Designing a minibinder against the polycystin-1 PKD domain

The target was the PKD domain of human polycystin-1: LRATPSPEARVLQGVLVRYSPVVEAGSDMVFRWTINDKQSLTFQNVVFNVIYQSAAVFKLSLTASNHVSNVTVNYNVTVERMNRMQ

The starting minibinder was: LKLNVKIGETVLISLIDYEKGEVNRYARLLSVIESEKREFPVFLVTDPNPRHAIIAVDELKVIKN

In silico complex, binder last:
Amino acid sequence: LRATPSPEARVLQGVLVRYSPVVEAGSDMVFRWTINDKQSLTFQNVVFNVIYQSAAVFKLSLTASNHVSNVTVNYNVTVERMNRMQ
Amino acid sequence: LKLNVKIGETVLISLIDYEKGEVNRYARLLSVIESEKREFPVFLVTDPNPRHAIIAVDELKVIKN
Repeated sequence: LRATPSPEARVLQGVLVRYSPVVEAGSDMVFRWTINDKQSLTFQNVVFNVIYQSAAVFKLSLTASNHVSNVTVNYNVTVERMNRMQ
Repeated sequence: LKLNVKIGETVLISLIDYEKGEVNRYARLLSVIESEKREFPVFLVTDPNPRHAIIAVDELKVIKN
């Protein structure tokens, strides 16, 4: 299980990132995406869309589950400021 | 908290979009999170697609009416 594009790759402030899960097998997979371990920031979607507006480090968690497995991976997302691109 | 916005409230905010520059979008405040001793409001953008855009904003500019 992993997220693509890699959440630990370069992330720019103001750029929409569309995260997708990569699994080798399984049907009826449920995907959950969580920011900073907050229940209020937990989303059940196959594709997770996010625009980071702050230069900071955020935690992104991806959980994939079905009736036989439950796997969680965690990432540190480092967001770079767009101001450096001017 | 410098925001004049309650959790669950939808307001017009100024966002940075890489392709379009500064844009105004309606967004609902979901939570305020902490990272590295800073507070970040997190919004769900409701204007183009309410379930697919999430924003953490260091300094929010709520557009006045």

All structures and binding effects described here were predicted by computer, and none was measured experimentally.

The first mutant was Thr10Ile + Ile16Leu + Arg51Tyr. Thr10 had no steady target contact, Ile16 touched target Gln53 and Met82, and Arg51 grazed target Asn45. Predicted binding improved greatly, and this became the working design. Binder Leu16 added target Gln13, Tyr51 lay against target Leu16, Asn49 and Ile51, and neighboring His52 gained packing with target Phe43 and Phe48 and a backbone hydrogen bond to target Asn49. Longer pairing between binder and target strands may explain the gain, though no substitution was tested alone.

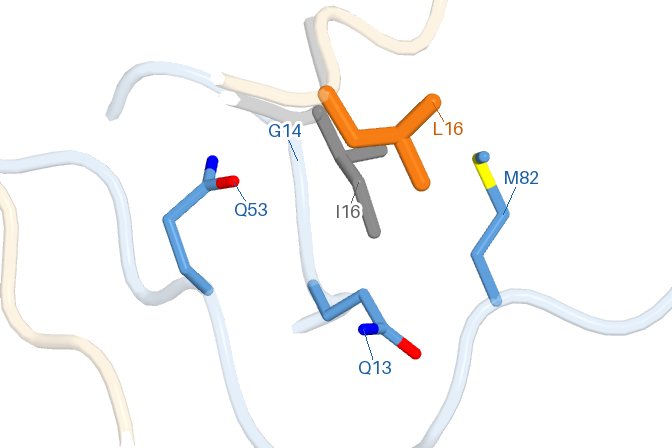
Ile16Leu is shown with the old side chain gray, the new one orange, and target Gln13, Gly14, Gln53 and Met82 blue. The close-ups each come from a single predicted structure, whose polar contacts are dashed; only those that persist from model to model count as bonds in the text.

Leu16Ile + Tyr51Arg + His52Tyr reversed two of those substitutions and replaced the histidine beside the target's phenylalanines. It was predicted to diminish binding. Tyr52 took over the former partners of Tyr51 and lacked the histidine's backbone bonds, while binder Ala53 met the phenylalanines. This suggested that the strand had slipped by one residue.

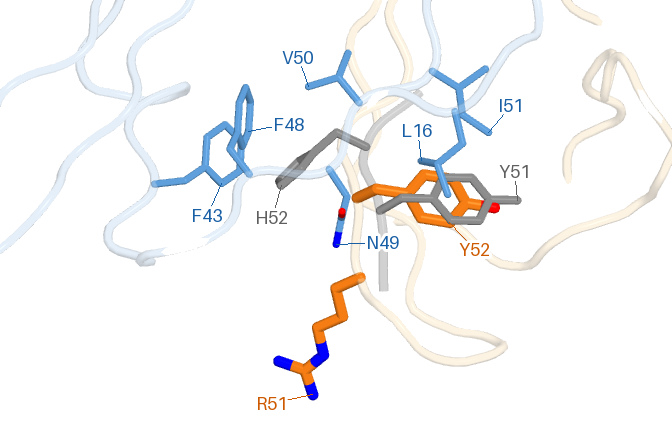
His52Tyr and Tyr51Arg appear with target Leu16, Phe43, Phe48, Asn49 and Ile51.

In Leu16Asn + Ser31Asn + Glu34Asp + Ser35Trp, the leucine had packed against target Gln13 and Met82, Ser31 had touched target Ser40 and Leu41, and the others made glancing contacts. Predicted binding was probably reduced. Asn16 kept its backbone bond to target Gln53 but lost the packing, perhaps because a polar amide suits methionine poorly.

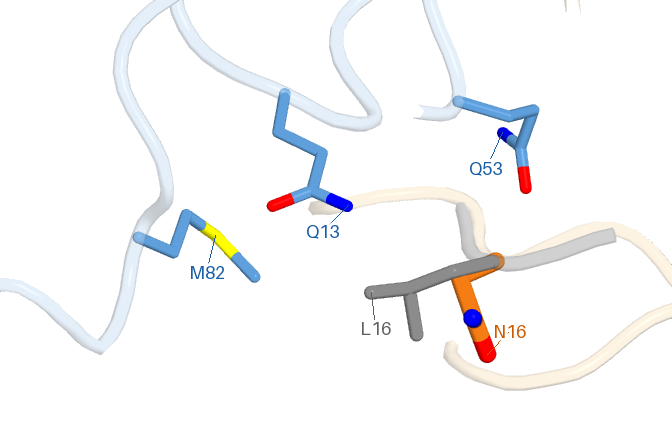
Leu16Asn appears with target Gln13, Gln53 and Met82.

His52Tyr + Ile55Gln + Glu59Ser changed the strand-pairing histidine, an isoleucine against target Gln53, and a glutamate salt-bridged to target Arg81. Predicted binding was essentially unchanged. Tyr52 preserved the pairing and aromatic contacts, and a new hydrogen bond from Gln55 to target Ser54 may have offset the lost salt bridge.

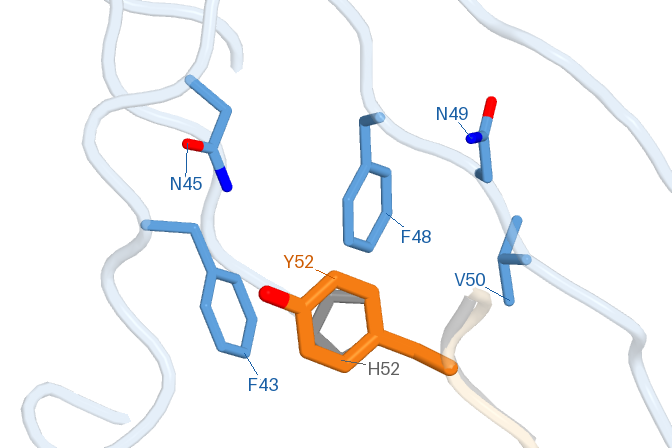
His52Tyr is shown with target Phe43, Phe48 and Asn49.

Next came Leu15Asn + Leu30Ile + Ile33Tyr. The leucines had touched target Gln53 and Phe43, respectively, and Ile33 sat among target Ile35, Asn36, Lys38, Leu41 and Phe58. Predicted binding was reduced. Tyr33 traded target Lys38 and Leu41 for Gln39, and binder Ser31 lost its previous contacts. The ring may have been too bulky for this partly hydrophobic patch.

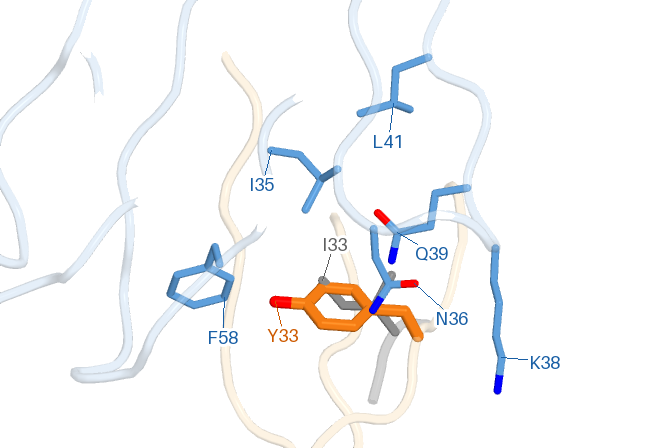
Ile33Tyr appears with target Ile35, Lys38, Gln39, Leu41 and Phe58.

Glu36Tyr + Phe40Tyr + Ile54Tyr replaced a glutamate with no steady contact and two residues resting on target Phe58, of which Ile54 also met target Val50 and Tyr52. The combination was predicted to diminish binding greatly. The binder could not be placed reliably, so its new contacts were unknown. Larger, more polar side chains may have crowded the hydrophobic center of the interface.

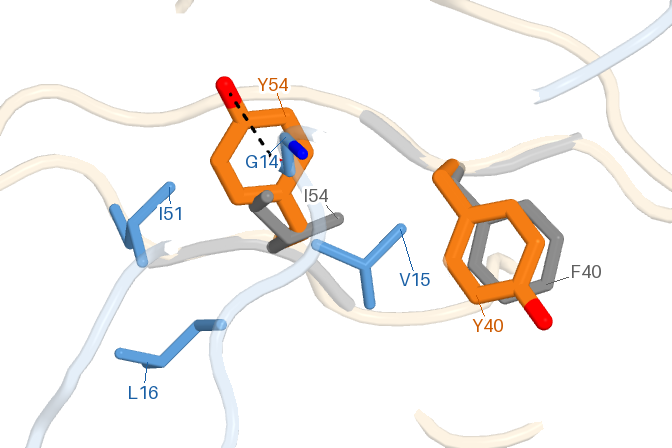
Ile54Tyr and Phe40Tyr are shown with target Gly14, Val15, Leu16 and Ile51, with the old binder overlaid on the new pose.

Leu15Tyr + Val32Gln + His52Tyr + Glu59His altered residues lying by target Gln53, Lys38, Phe43 and Arg81, respectively. Predicted binding was sharply reduced. No trustworthy arrangement of the complex emerged, so contacts could not identify the cause.

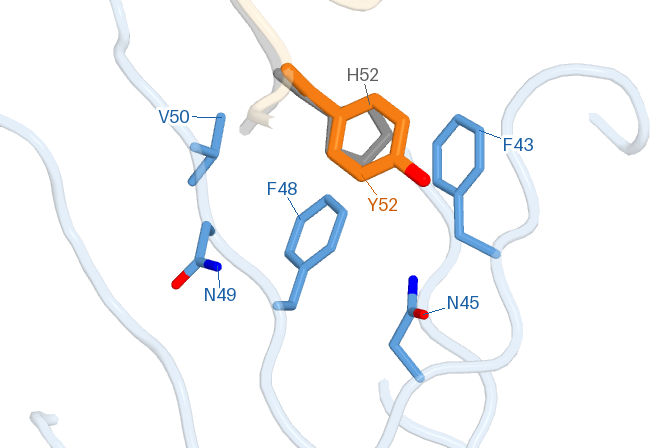
His52Tyr appears with target Phe43, Phe48 and Val50.

In Ser31Gly + Pro41Ala + Asn49Phe, only the serine had held steady contacts, with target Ser40 and Leu41. The mutant was predicted to boost binding and became the working design. Phe49 reached from its loop to target Leu16, while Gly31 only brushed target Leu41. Binder Val32 gained a backbone bond to target Lys38, and Val42 met target Phe43. The added hydrophobic contacts plausibly outweighed those lost.

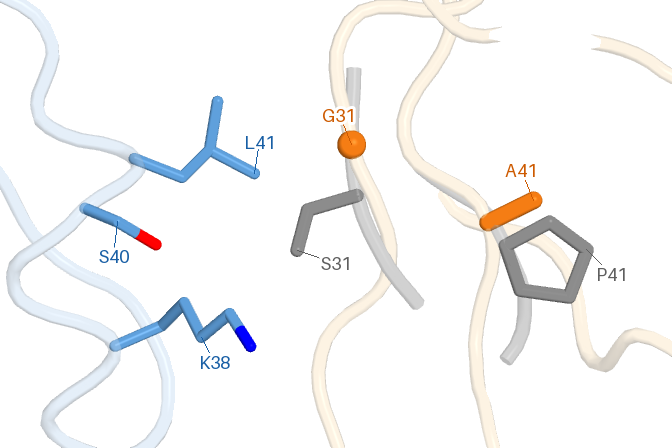
Ser31Gly and Pro41Ala are shown with target Lys38, Ser40 and Leu41.

Ile13Ala + Glu39Asp + Val57Ile involved three residues without steady target contacts. Predicted binding stayed about the same. Their replacements did not engage the target either, and contacts elsewhere were both gained and lost.

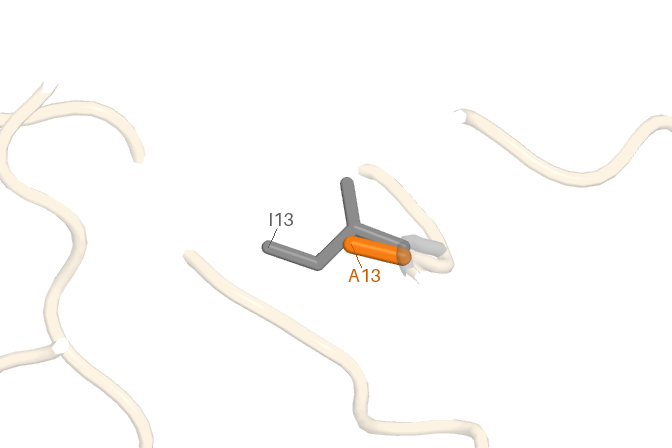
Ile13Ala is shown with no target residue near enough to draw.

Ile13Ala + Lys20Glu + Phe43Trp + Val57Ile also changed binder residues lacking steady partners. It left predicted binding much as before. Even the large tryptophan made no lasting contact, suggesting that these positions lay outside the interface.

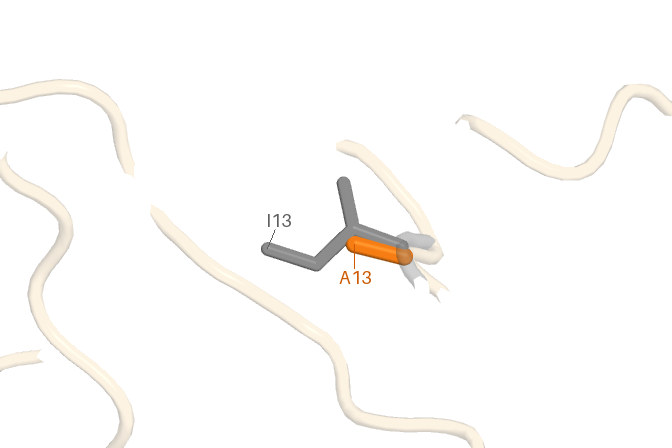
Ile13Ala appears without any nearby target residue.

The next mutant was Tyr18Lys + Ile33His + Ala53Phe + Ile55Asp. Tyr18 had packed against target Leu12, Val15 and Met82 and paired with the backbone of target Gly14. Ile33 had touched target Ile35, Lys38 and Phe58, and the other two lay by target Gln53. Predicted binding was greatly reduced. Lys18 retained only Met82, and His33 left Ile35 and Phe58 for target Ser40 and Leu41. Polar replacements probably served these two hydrophobic patches poorly.

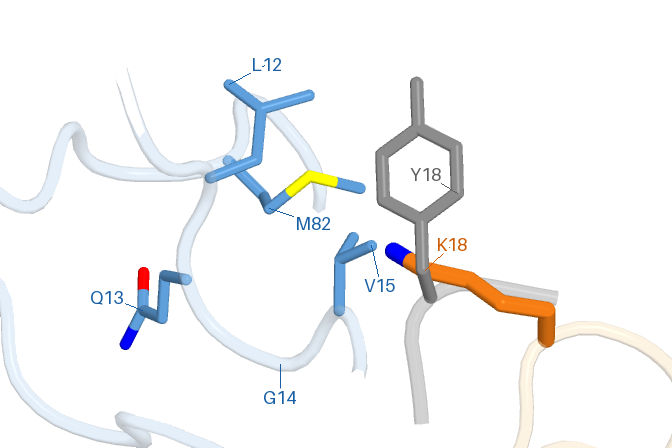
Tyr18Lys is shown with target Leu12, Gly14, Val15 and Met82.

In Leu15Ile + Leu16Trp + His52Asn, Leu15 had touched target Gln53, Leu16 had covered target Gln13, Gly14 and Met82, and His52 had met target Phe43 and Phe48. Binding was predicted to diminish slightly. Trp16 exchanged Gln13 and Met82 for target Arg84, and Asn52 lost Phe48. Both kept their backbone bonds, which may have limited the cost.

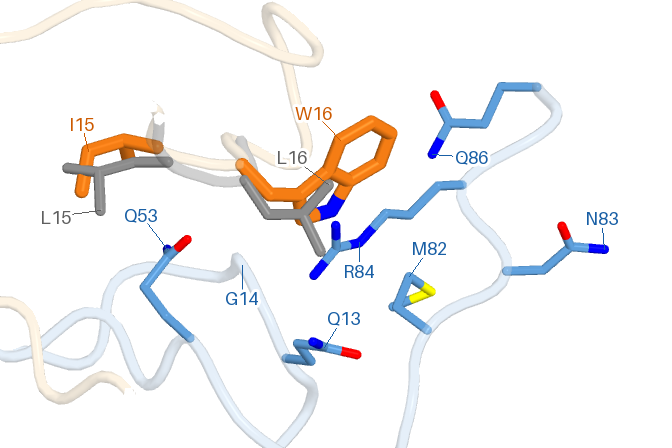
Leu16Trp and Leu15Ile appear with target Gln13, Gln53, Met82 and Arg84.

His52Ile + Ile54Ser + Ile55Asp changed the pairing strand, where His52 faced the target phenylalanines, Ile54 nestled among target Ile35, Val50, Tyr52 and Phe58, and Ile55 touched target Gln53. Predicted binding was heavily reduced. Ile52 and Asp55 kept most of the earlier contacts, but Ser54 lost all its packing and a backbone bond to target Ile51. Serine was probably too small and polar for that pocket.

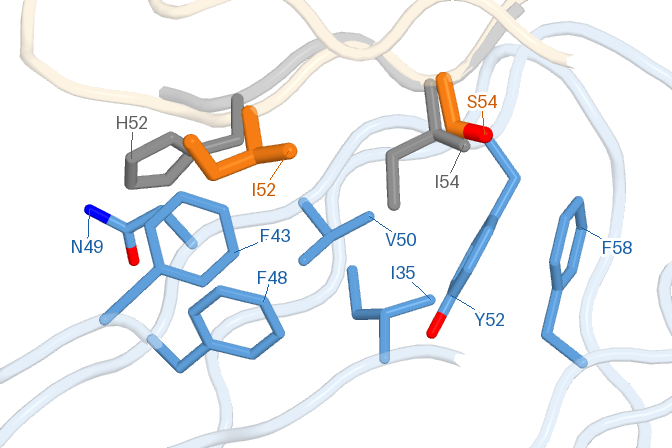
His52Ile and Ile54Ser are shown with target Ile35, Phe43, Phe48, Val50, Tyr52 and Phe58.

Tyr18Phe + Tyr51Arg + His52Tyr revisited the residues on target Val15, Ile51 and Phe48, respectively. Predicted binding was effectively unchanged. Phe18 kept target Val15 and Met82, Arg51 lay along target Leu16, Asn49 and Ile51, and Tyr52 stayed paired. With these contacts held, neither original tyrosine appeared essential.

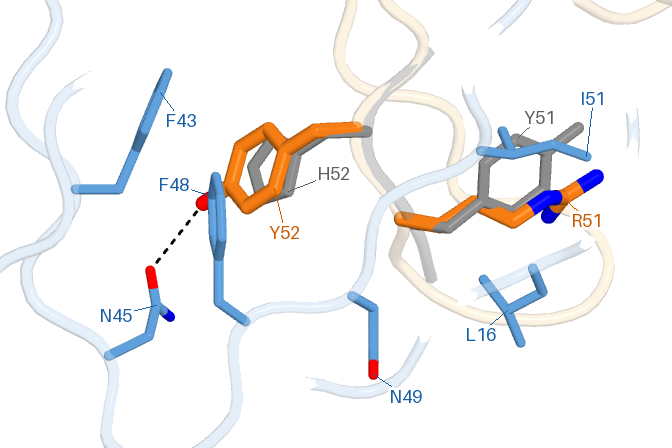
His52Tyr and Tyr51Arg appear with target Leu16, Phe43, Asn45, Phe48 and Ile51.

Leu15His + Leu16Phe + His52Tyr replaced the leucines on target Gln53 and Met82 along with the pairing histidine. This was predicted to diminish binding. His15 and Tyr52 kept their main partners, but Phe16 left target Gln13, Gly14 and Met82 for Arg84. As with tryptophan, the ring may have fitted less well than leucine.

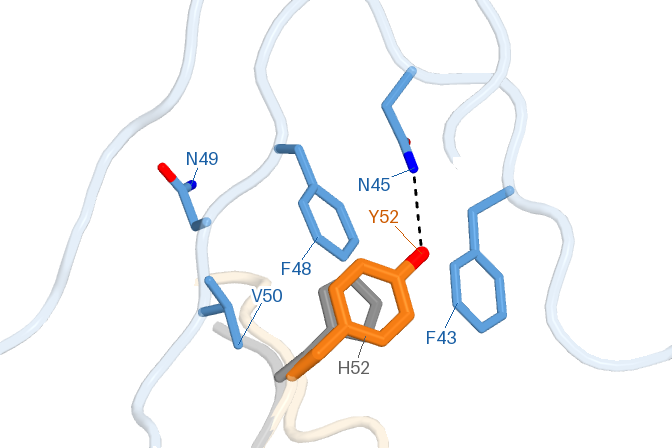
His52Tyr is shown with target Phe43, Asn45, Phe48 and Val50.

Leu1Gly + Glu39Asp + Val57Ile + Lys64Ala changed four residues with no steady hold on the target. Predicted binding improved, making this the working design. None of the new residues engaged the target, and binder Val32 lost its bond to target Lys38, so the contacts did not explain the gain.

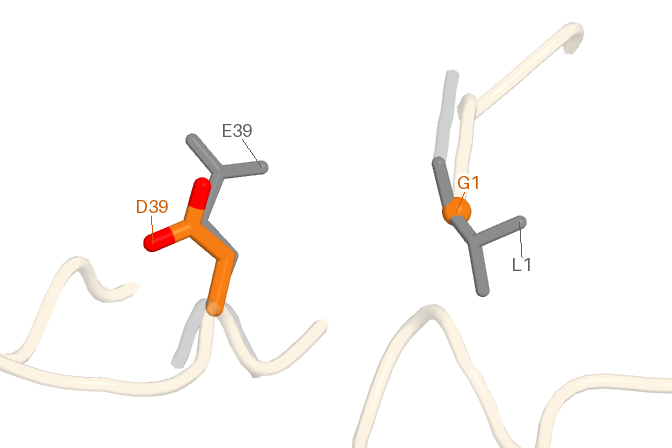
Leu1Gly and Glu39Asp are shown with no target residue near enough to draw.

In Leu16Ile + Phe49Ser + His52Ala, the leucine had covered target Gln13, Gly14 and Met82, Phe49 had touched target Leu16, and His52 had met target Phe43 and Phe48. Predicted binding remained about the same. Ile16 packed only against Gln13, Ser49 lost contact, and Ala52 kept Phe43 and the strand pairing. The backbone at position 52 may therefore have mattered more than its side chain.

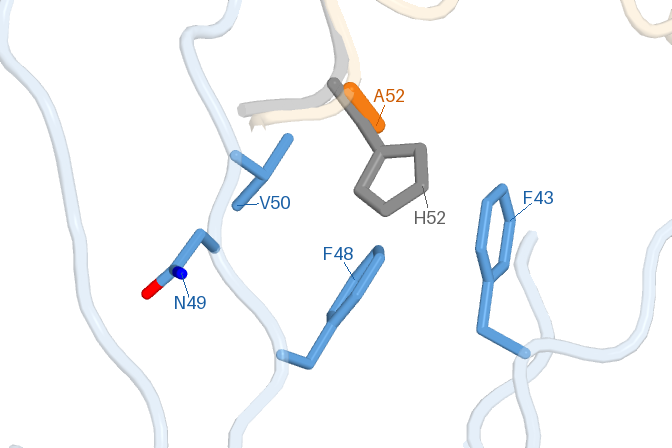
His52Ala appears with target Phe43, Phe48, Asn49 and Val50.

The best design carried Leu1Gly + Thr10Ile + Ile16Leu + Ser31Gly + Glu39Asp + Pro41Ala + Asn49Phe + Arg51Tyr + Val57Ile + Lys64Ala, and its predicted binding was greatly improved over the start. Its sequence was: GKLNVKIGEIVLISLLDYEKGEVNRYARLLGVIESEKRDFAVFLVTDPFPYHAIIAIDELKVIAN

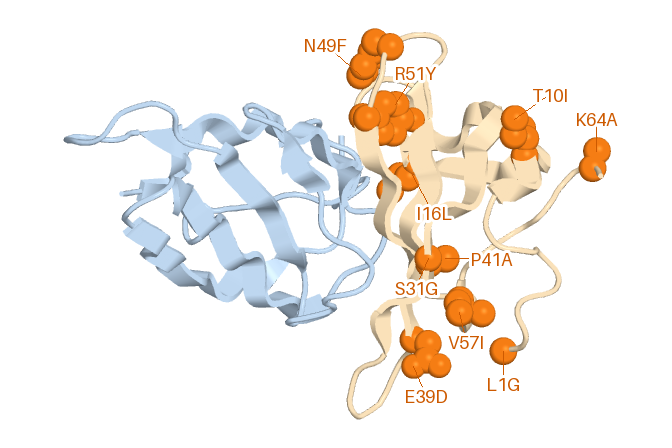
The whole complex shows the target in pale blue, the binder in pale orange, and side chains that differ from the start as orange spheres.

Overall, the predictions favored a binder strand that paired through positions 52 and 54 with the backbone of target Asn49, Ile51 and Gln53. They favored hydrophobic support from binder Ile54, Ile33 and Phe40 around target Ile35, Val50 and Phe58, with an aromatic residue at binder position 18 and a medium aliphatic one at 16 near target Gln13, Val15 and Met82. Aromatic residues at binder positions 49 and 51 accompanied gains but could be replaced, and position 52 accepted histidine, tyrosine or alanine in some combinations. Although substitutions were always tested in groups, the predictions argued against shifting the strand, placing serine or tyrosine at 54, tyrosine or histidine at 33, or lysine at 18, and using aromatic rings or, probably, asparagine at 16.